# Fitting a minibinder to a bacterial methyltransferase DNA-binding domain

The starting design is a helical minibinder of 75 residues that lies against its target mainly through helices 2 and 3. The target is a bacterial protein containing a methylated-DNA-[protein]-cysteine S-methyltransferase DNA-binding domain.

Target sequence: MSKTRQKPAERRRSFNARVYEIVRIIPTGKIMTYGAIGRLIPPPRGVDGGAYEKVRARWVGYALADCPDDIPWHRVINAAGRVSPRPGYDGMRQRILLEQEGVIFDEHGRVNLQDYLWTPLASWLTRHGLRPARG

Starting design: MSRPELIFRALRAWIAEHELDISDRTLRSLAMIASDIGGESIEEIVDDFAFYYTGSKDPETRRAFVRSRRAVARR

Modelled complex:
Amino acid sequence: MSKTRQKPAERRRSFNARVYEIVRIIPTGKIMTYGAIGRLIPPPRGVDGGAYEKVRARWVGYALADCPDDIPWHRVINAAGRVSPRPGYDGMRQRILLEQEGVIFDEHGRVNLQDYLWTPLASWLTRHGLRPARG
Amino acid sequence: MSRPELIFRALRAWIAEHELDISDRTLRSLAMIASDIGGESIEEIVDDFAFYYTGSKDPETRRAFVRSRRAVARR
Repeated sequence: MSKTRQKPAERRRSFNARVYEIVRIIPTGKIMTYGAIGRLIPPPRGVDGGAYEKVRARWVGYALADCPDDIPWHRVINAAGRVSPRPGYDGMRQRILLEQEGVIFDEHGRVNLQDYLWTPLASWLTRHGLRPARG
Repeated sequence: MSRPELIFRALRAWIAEHELDISDRTLRSLAMIASDIGGESIEEIVDDFAFYYTGSKDPETRRAFVRSRRAVARR
């Protein structure tokens, strides 16, 4: 008897909630990538792990594309070190917000990820049922 | 035509084909973020979104999920 099956909408909401939980605690002036966040979140119940691995970064992006106003989505950027474009002025706004937090962009619009990447403490990850950061 | 616009149109076509009610504003946000994250083809991005939205990669299961949501929404 399986107790693990979730409805698709419930699965999606549960995944999104974990994204928001992680993003809320990214410190001012620090950054995570979509991929780094995705690696911390276990595959949703009933989702093939191999398939999930291929899409999890984009799923993080989907969760942040239309997220609550209090989520600091501006602190999440792509693996190339670039801000993500958004409709209207939000794309320019992301860079401005990061610059106000002390993040420096080069002449190509990239940040040095080594300077700004952050990851939650191992104990926090364990308490929240998330996967350990890469060692 | 820009890659975000191509993705937006593909997502909107998928949404319309399945008679879902997702706003153009939301679809544009999704398209711009999806364009930014990966180098996948437009087809792969739409498939990834459908997988995210319905929980399945199987087209028949996706259509069944969509029909059940529409039945609930009509009530």

Helix 2 runs from target A65 and P87, past N78 and S84, to R58. Helix 3 covers target W59 and Y62 and ends beside R12.

None of these binders has been made or assayed, so all structures and outcomes are computed. Each round edits the best design so far, called the template. Edited positions always belong to the binder.

## Around target R12 and Y62

Round 1. Y53, at the end of helix 3, packs against target R12 and makes a backbone hydrogen bond to it. What does Y53T do?

Prediction: Binding diminishes, and the template stays. Threonine only grazes R12, probably because it lacks the broad ring that an arginine can lie against.

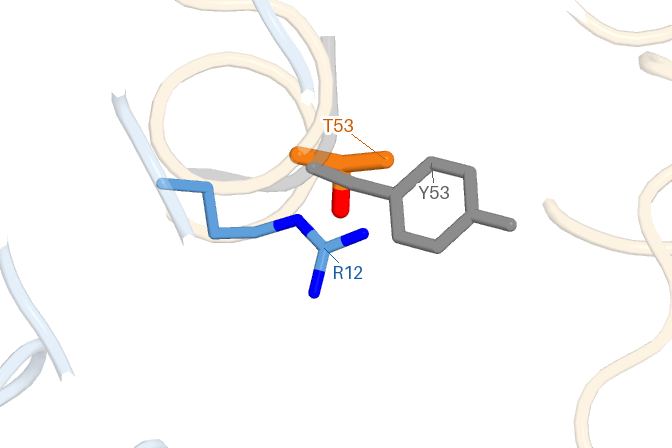
Y53T beside target R12, with the old side chain gray, the new one orange and target residues blue. Throughout, dashed lines are the polar contacts of just the one model drawn; the text counts only contacts that most of the models share.

Round 2. A34, in helix 2, lightly brushes target Y62. How does A34L fare?

Prediction: It is far inferior by the score and is dropped. The binder has no reliable modelled placement, which suggests there is too little room here for leucine.

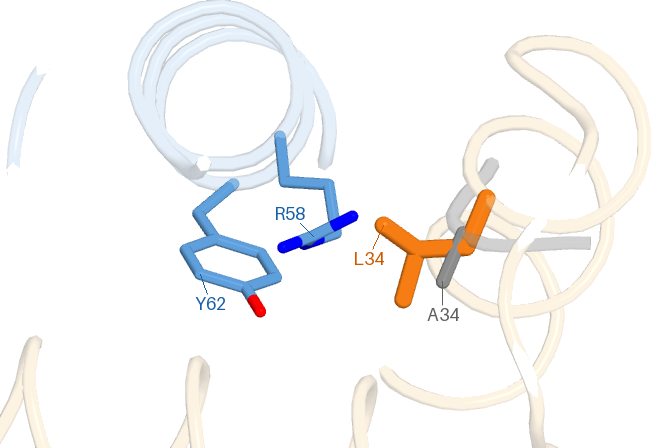
A34L with target R58 and Y62.

Round 3. Y52, in helix 3, packs against target R12, W59 and Y62 and hydrogen-bonds to N16. In helix 4, F65 touches target P8, and R69 lies near the like-charged target R12. What follows from Y52R, F65A and R69N?

Prediction: The modelled interface deteriorates, so none is kept. R52 retains the tyrosine's partners but brings a positive charge near target R12, while binder A65 lets go of P8. Either may outweigh the repulsion that R69N removes.

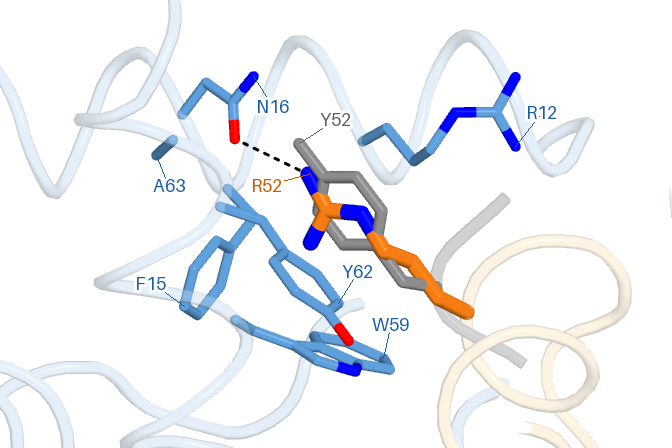
Y52R among target R12, N16, W59 and Y62.

## Along helices 2 and 3

Round 4. D36, in helix 2, hydrogen-bonds to target N78 and S84 and touches P85. F51, in helix 3, packs against target V47, A51, V55 and W59. What comes of D36N with F51R?

Prediction: Predicted affinity is lower, and the template is unchanged. N36 rearranges the hydrogen bonds, losing the one to target S84, and R51 keeps only target W59. Both the altered polar network and the reduced hydrophobic cover could contribute.

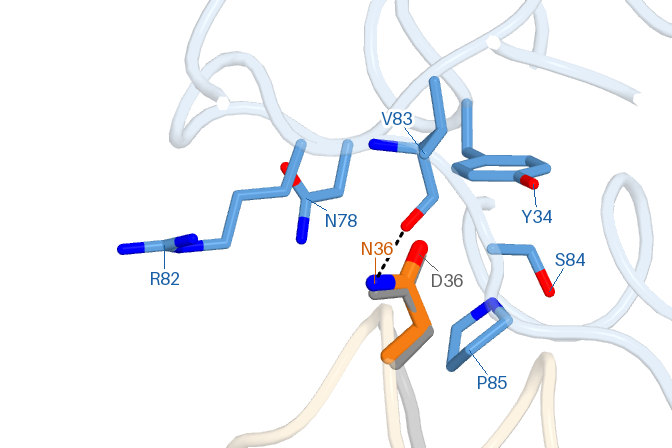
D36N with target N78, V83, S84 and P85.

Round 5. S29, in helix 2, touches target A65 and P87. D48, in helix 3, touches target V55 and forms a salt bridge with R58, while the backbone of loop residue G55 bonds to target R11. How do S29Y, D48V and G55D perform?

Prediction: They are predicted to diminish binding sharply and are discarded. Y29 gains a hydrogen bond to target D90, and D55 pairs with target R11. However, V48 cannot balance the charge of target R58, and binder F65 leaves P8. The lost salt bridge is one possible cause.

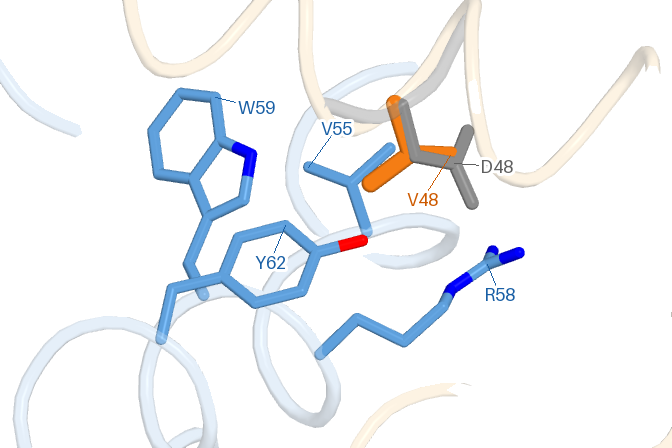
D48V with target V55, R58, W59 and Y62.

Round 6. F49, in helix 3, rests against target Y62. What is the effect of F49Q?

Prediction: The modelled interface deteriorates badly, so F49 stays. No convincing bound arrangement emerges, likely because a polar amide is a poor substitute for a hydrophobic group against this tyrosine.

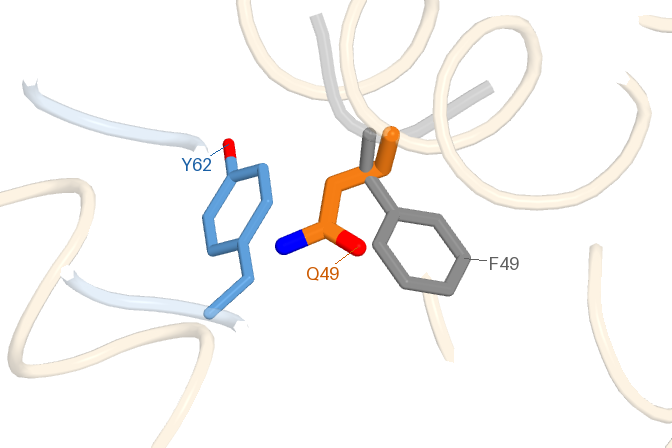
F49Q beside target Y62.

## The end of helix 3 and the loops

Round 7. S2, near the N-terminus, has no lasting target contact. Y52 lies among target R12, W59 and Y62 and bonds to N16, while loop residue T54 grazes target P8 and R12. What do S2T, Y52F and T54G do?

Prediction: Predicted affinity is higher, and all three enter the template. F52 gives up the bond to target N16 but adds packing against F15 and a backbone bond to R12. A ring without a hydroxyl may suit this aromatic pocket, and glycine may ease the turn after the helix.

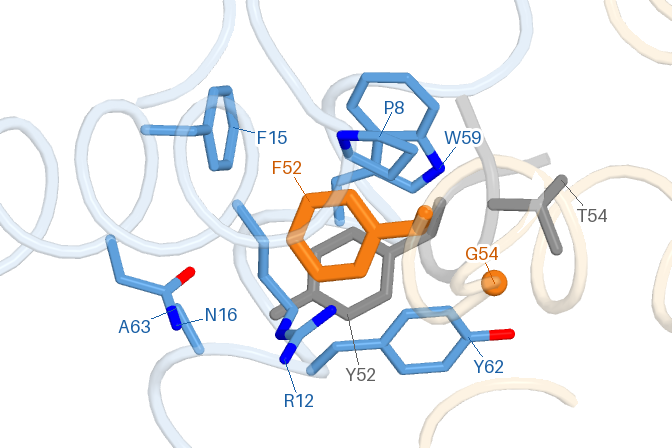
Y52F and T54G with target P8, R12, F15, N16, W59 and Y62.

Round 8. A34 now packs against target R58 and Y62, and loop residue E40 skims target K54 and R58. How do A34E and E40W fare?

Prediction: The pair is far inferior by the score and is set aside. The complex cannot be modelled with confidence. Crowding at position 34 would fit the leucine result, though the tryptophan may also interfere.

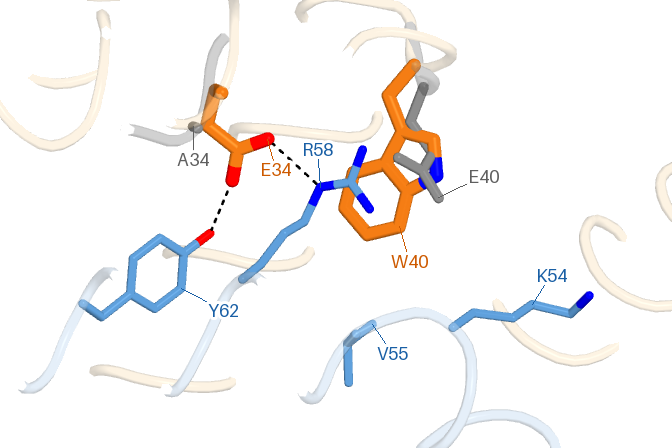
A34E and E40W with target K54, V55, R58 and Y62.

Round 9. F52 packs against target R12, F15, W59 and Y62, and G54 just reaches target P8. What happens with F52Y and G54T?

Prediction: Modelled binding weakens, so F52 and G54 remain. Tyrosine recovers the bond to target N16 but loses F15. Because T2 is still present, the gain in round 7 probably comes from position 52, position 54 or both.

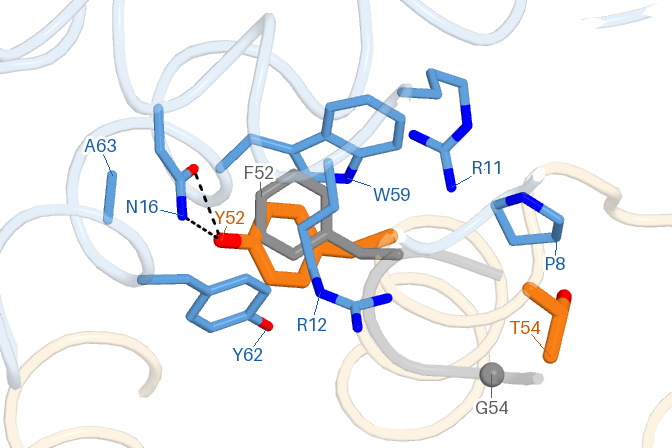
F52Y and G54T with target P8, R11, R12, N16, W59 and Y62.

## Helix 2 and its neighbours

Round 10. I37, in helix 2, packs against target Y34, A57 and R58, while F51 covers target V47 and W59. What results from I37E with F51N?

Prediction: Predicted affinity is much lower, and neither edit survives. The binder shifts, E37 keeps only target R58, and N51 bonds to target R11 instead. Making both hydrophobic contacts polar probably costs more than the new bonds repay.

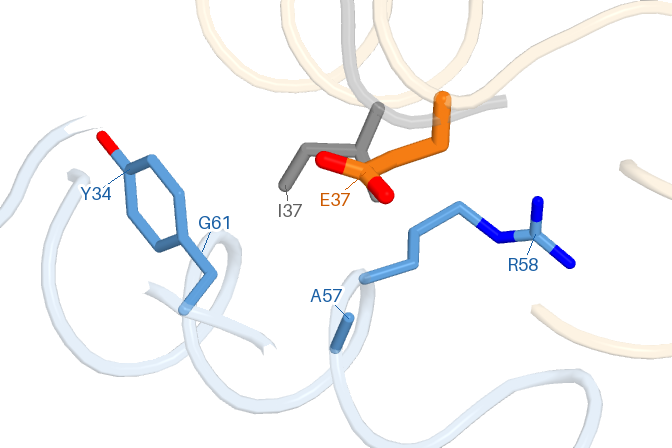
I37E with target Y34, A57, R58 and G61.

Round 11. D36 bonds to target N78 and S84, and R70, in helix 4, forms a salt bridge with target D48. How do D36Q and R70I perform?

Prediction: The modelled interface deteriorates greatly, and the template stands. Q36 holds only target S84, I70 loses touch with the target, and binder M32 slips off target R86 and P87. Glutamine may be too long for this site, but the missing salt bridge could matter too.

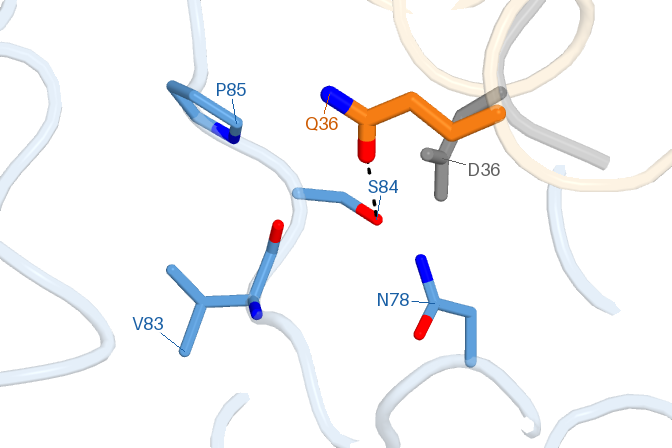
D36Q with target N78, V83, S84 and P85.

Round 12. L11, in helix 1, makes no consistent target contact, and E40 only skims target K54 and R58. What do L11F and E40A bring?

Prediction: They are predicted to boost binding, and both join the template. F11 just reaches target Y62, and A40 grazes R58. Such faint contacts do not explain the gain.

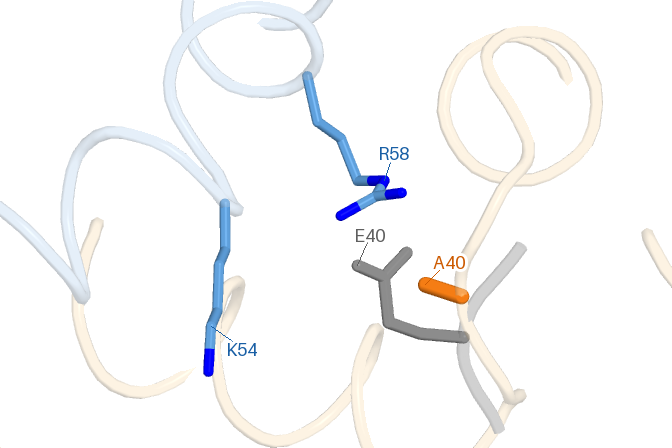
E40A near target K54 and R58.

Round 13. S29 now touches only target P87. What does S29R do?

Prediction: Predicted affinity is essentially unchanged, so serine stays. Arginine adds a salt bridge to target D90 and a hydrogen bond to the backbone of target A65. These may merely offset the cost of ordering and desolvating a long, charged side chain.

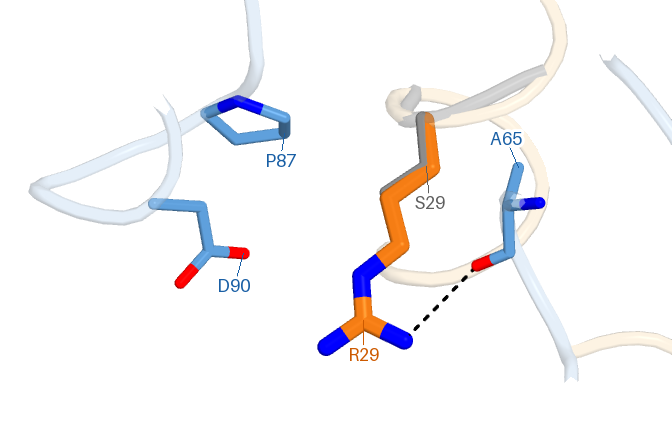
S29R with target A65, P87 and D90.

Round 14. F11 brushes target Y62, D36 bonds to target N78 and S84, and A40 grazes target R58. How do F11R, D36Y and A40Q fare?

Prediction: This design is far inferior by the score and is not adopted. Binder R11 bonds to target Y62 and Q40 to target R58, but Y36 keeps only a contact with P85. Losing the aspartate's hydrogen bonds is a plausible cause, although the edits are not separated.

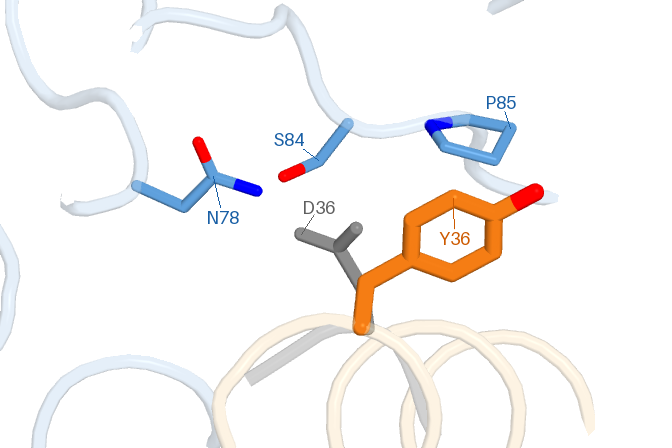
D36Y with target N78, S84 and P85.

## The middle of helix 3

Round 15. F49 still packs against target Y62. What is the effect of F49L?

Prediction: The modelled interface improves, and L49 enters the template. Leucine keeps the Y62 contact, while binder L30 and I33 regain target A65 and T26 bonds to target D66. Unlike glutamine, leucine is hydrophobic, and its smaller bulk relative to phenylalanine may let helix 2 settle closer.

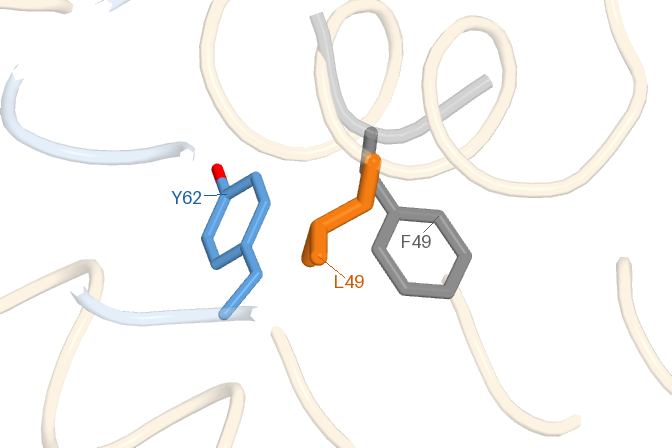
F49L beside target Y62.

Round 16. F51 packs against target R11, V47 and W59, and its backbone bonds to that arginine. What does F51A do?

Prediction: Predicted affinity is lower, so F51 is retained. The backbone bond survives, but the packing disappears, as do the bonds from binder G38 to target R58 and from binder D48 to target W59. The ring apparently covers this patch and steadies nearby contacts.

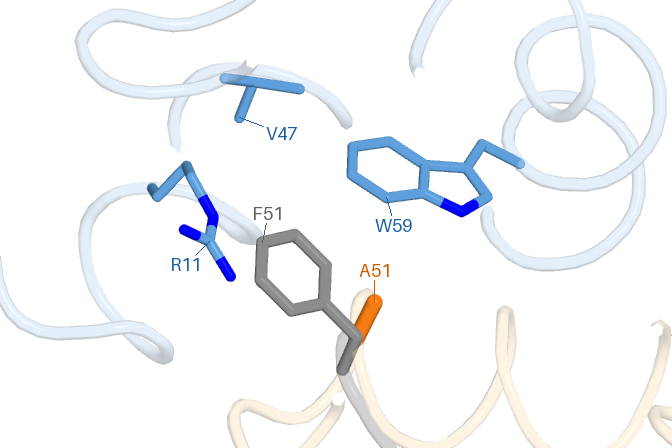
F51A with target R11, V47 and W59.

## What this target wants

The best design comes from round 15. It carries S2T, L11F, E40A, F49L, Y52F and T54G, and is far superior to the start by the score.

Final design: MTRPELIFRAFRAWIAEHELDISDRTLRSLAMIASDIGGASIEEIVDDLAFFYGGSKDPETRRAFVRSRRAVARR

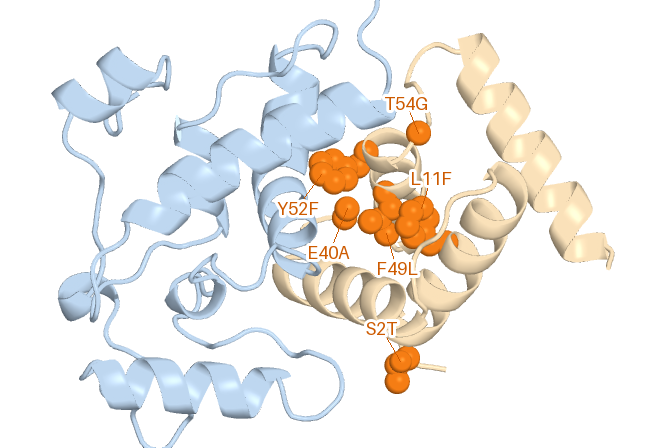
The whole final complex, with the target pale blue, the binder pale orange and side chains that differ from the start as orange spheres.

On helix 3, the predictions favor leucine at 49 against target Y62, a ring at 51 over target V47 and W59, and tyrosine at 53 against target R12. They also favor phenylalanine at 52, beside target F15, together with glycine at 54.

On helix 2, they favor a small alanine at 34, while binder L30, M32 and I33 supply hydrophobic packing. Evidence from combined edits also supports keeping D36 for target N78 and S84, I37 for target Y34 and A57, and helix 3's D48 for target R58.

The predictions argue against bulk at 34, a polar residue at 49, and trimming the rings at 51 or 53. Extra hydrogen bonds and salt bridges bring no reliable predicted gain, especially when they come at the expense of hydrophobic packing.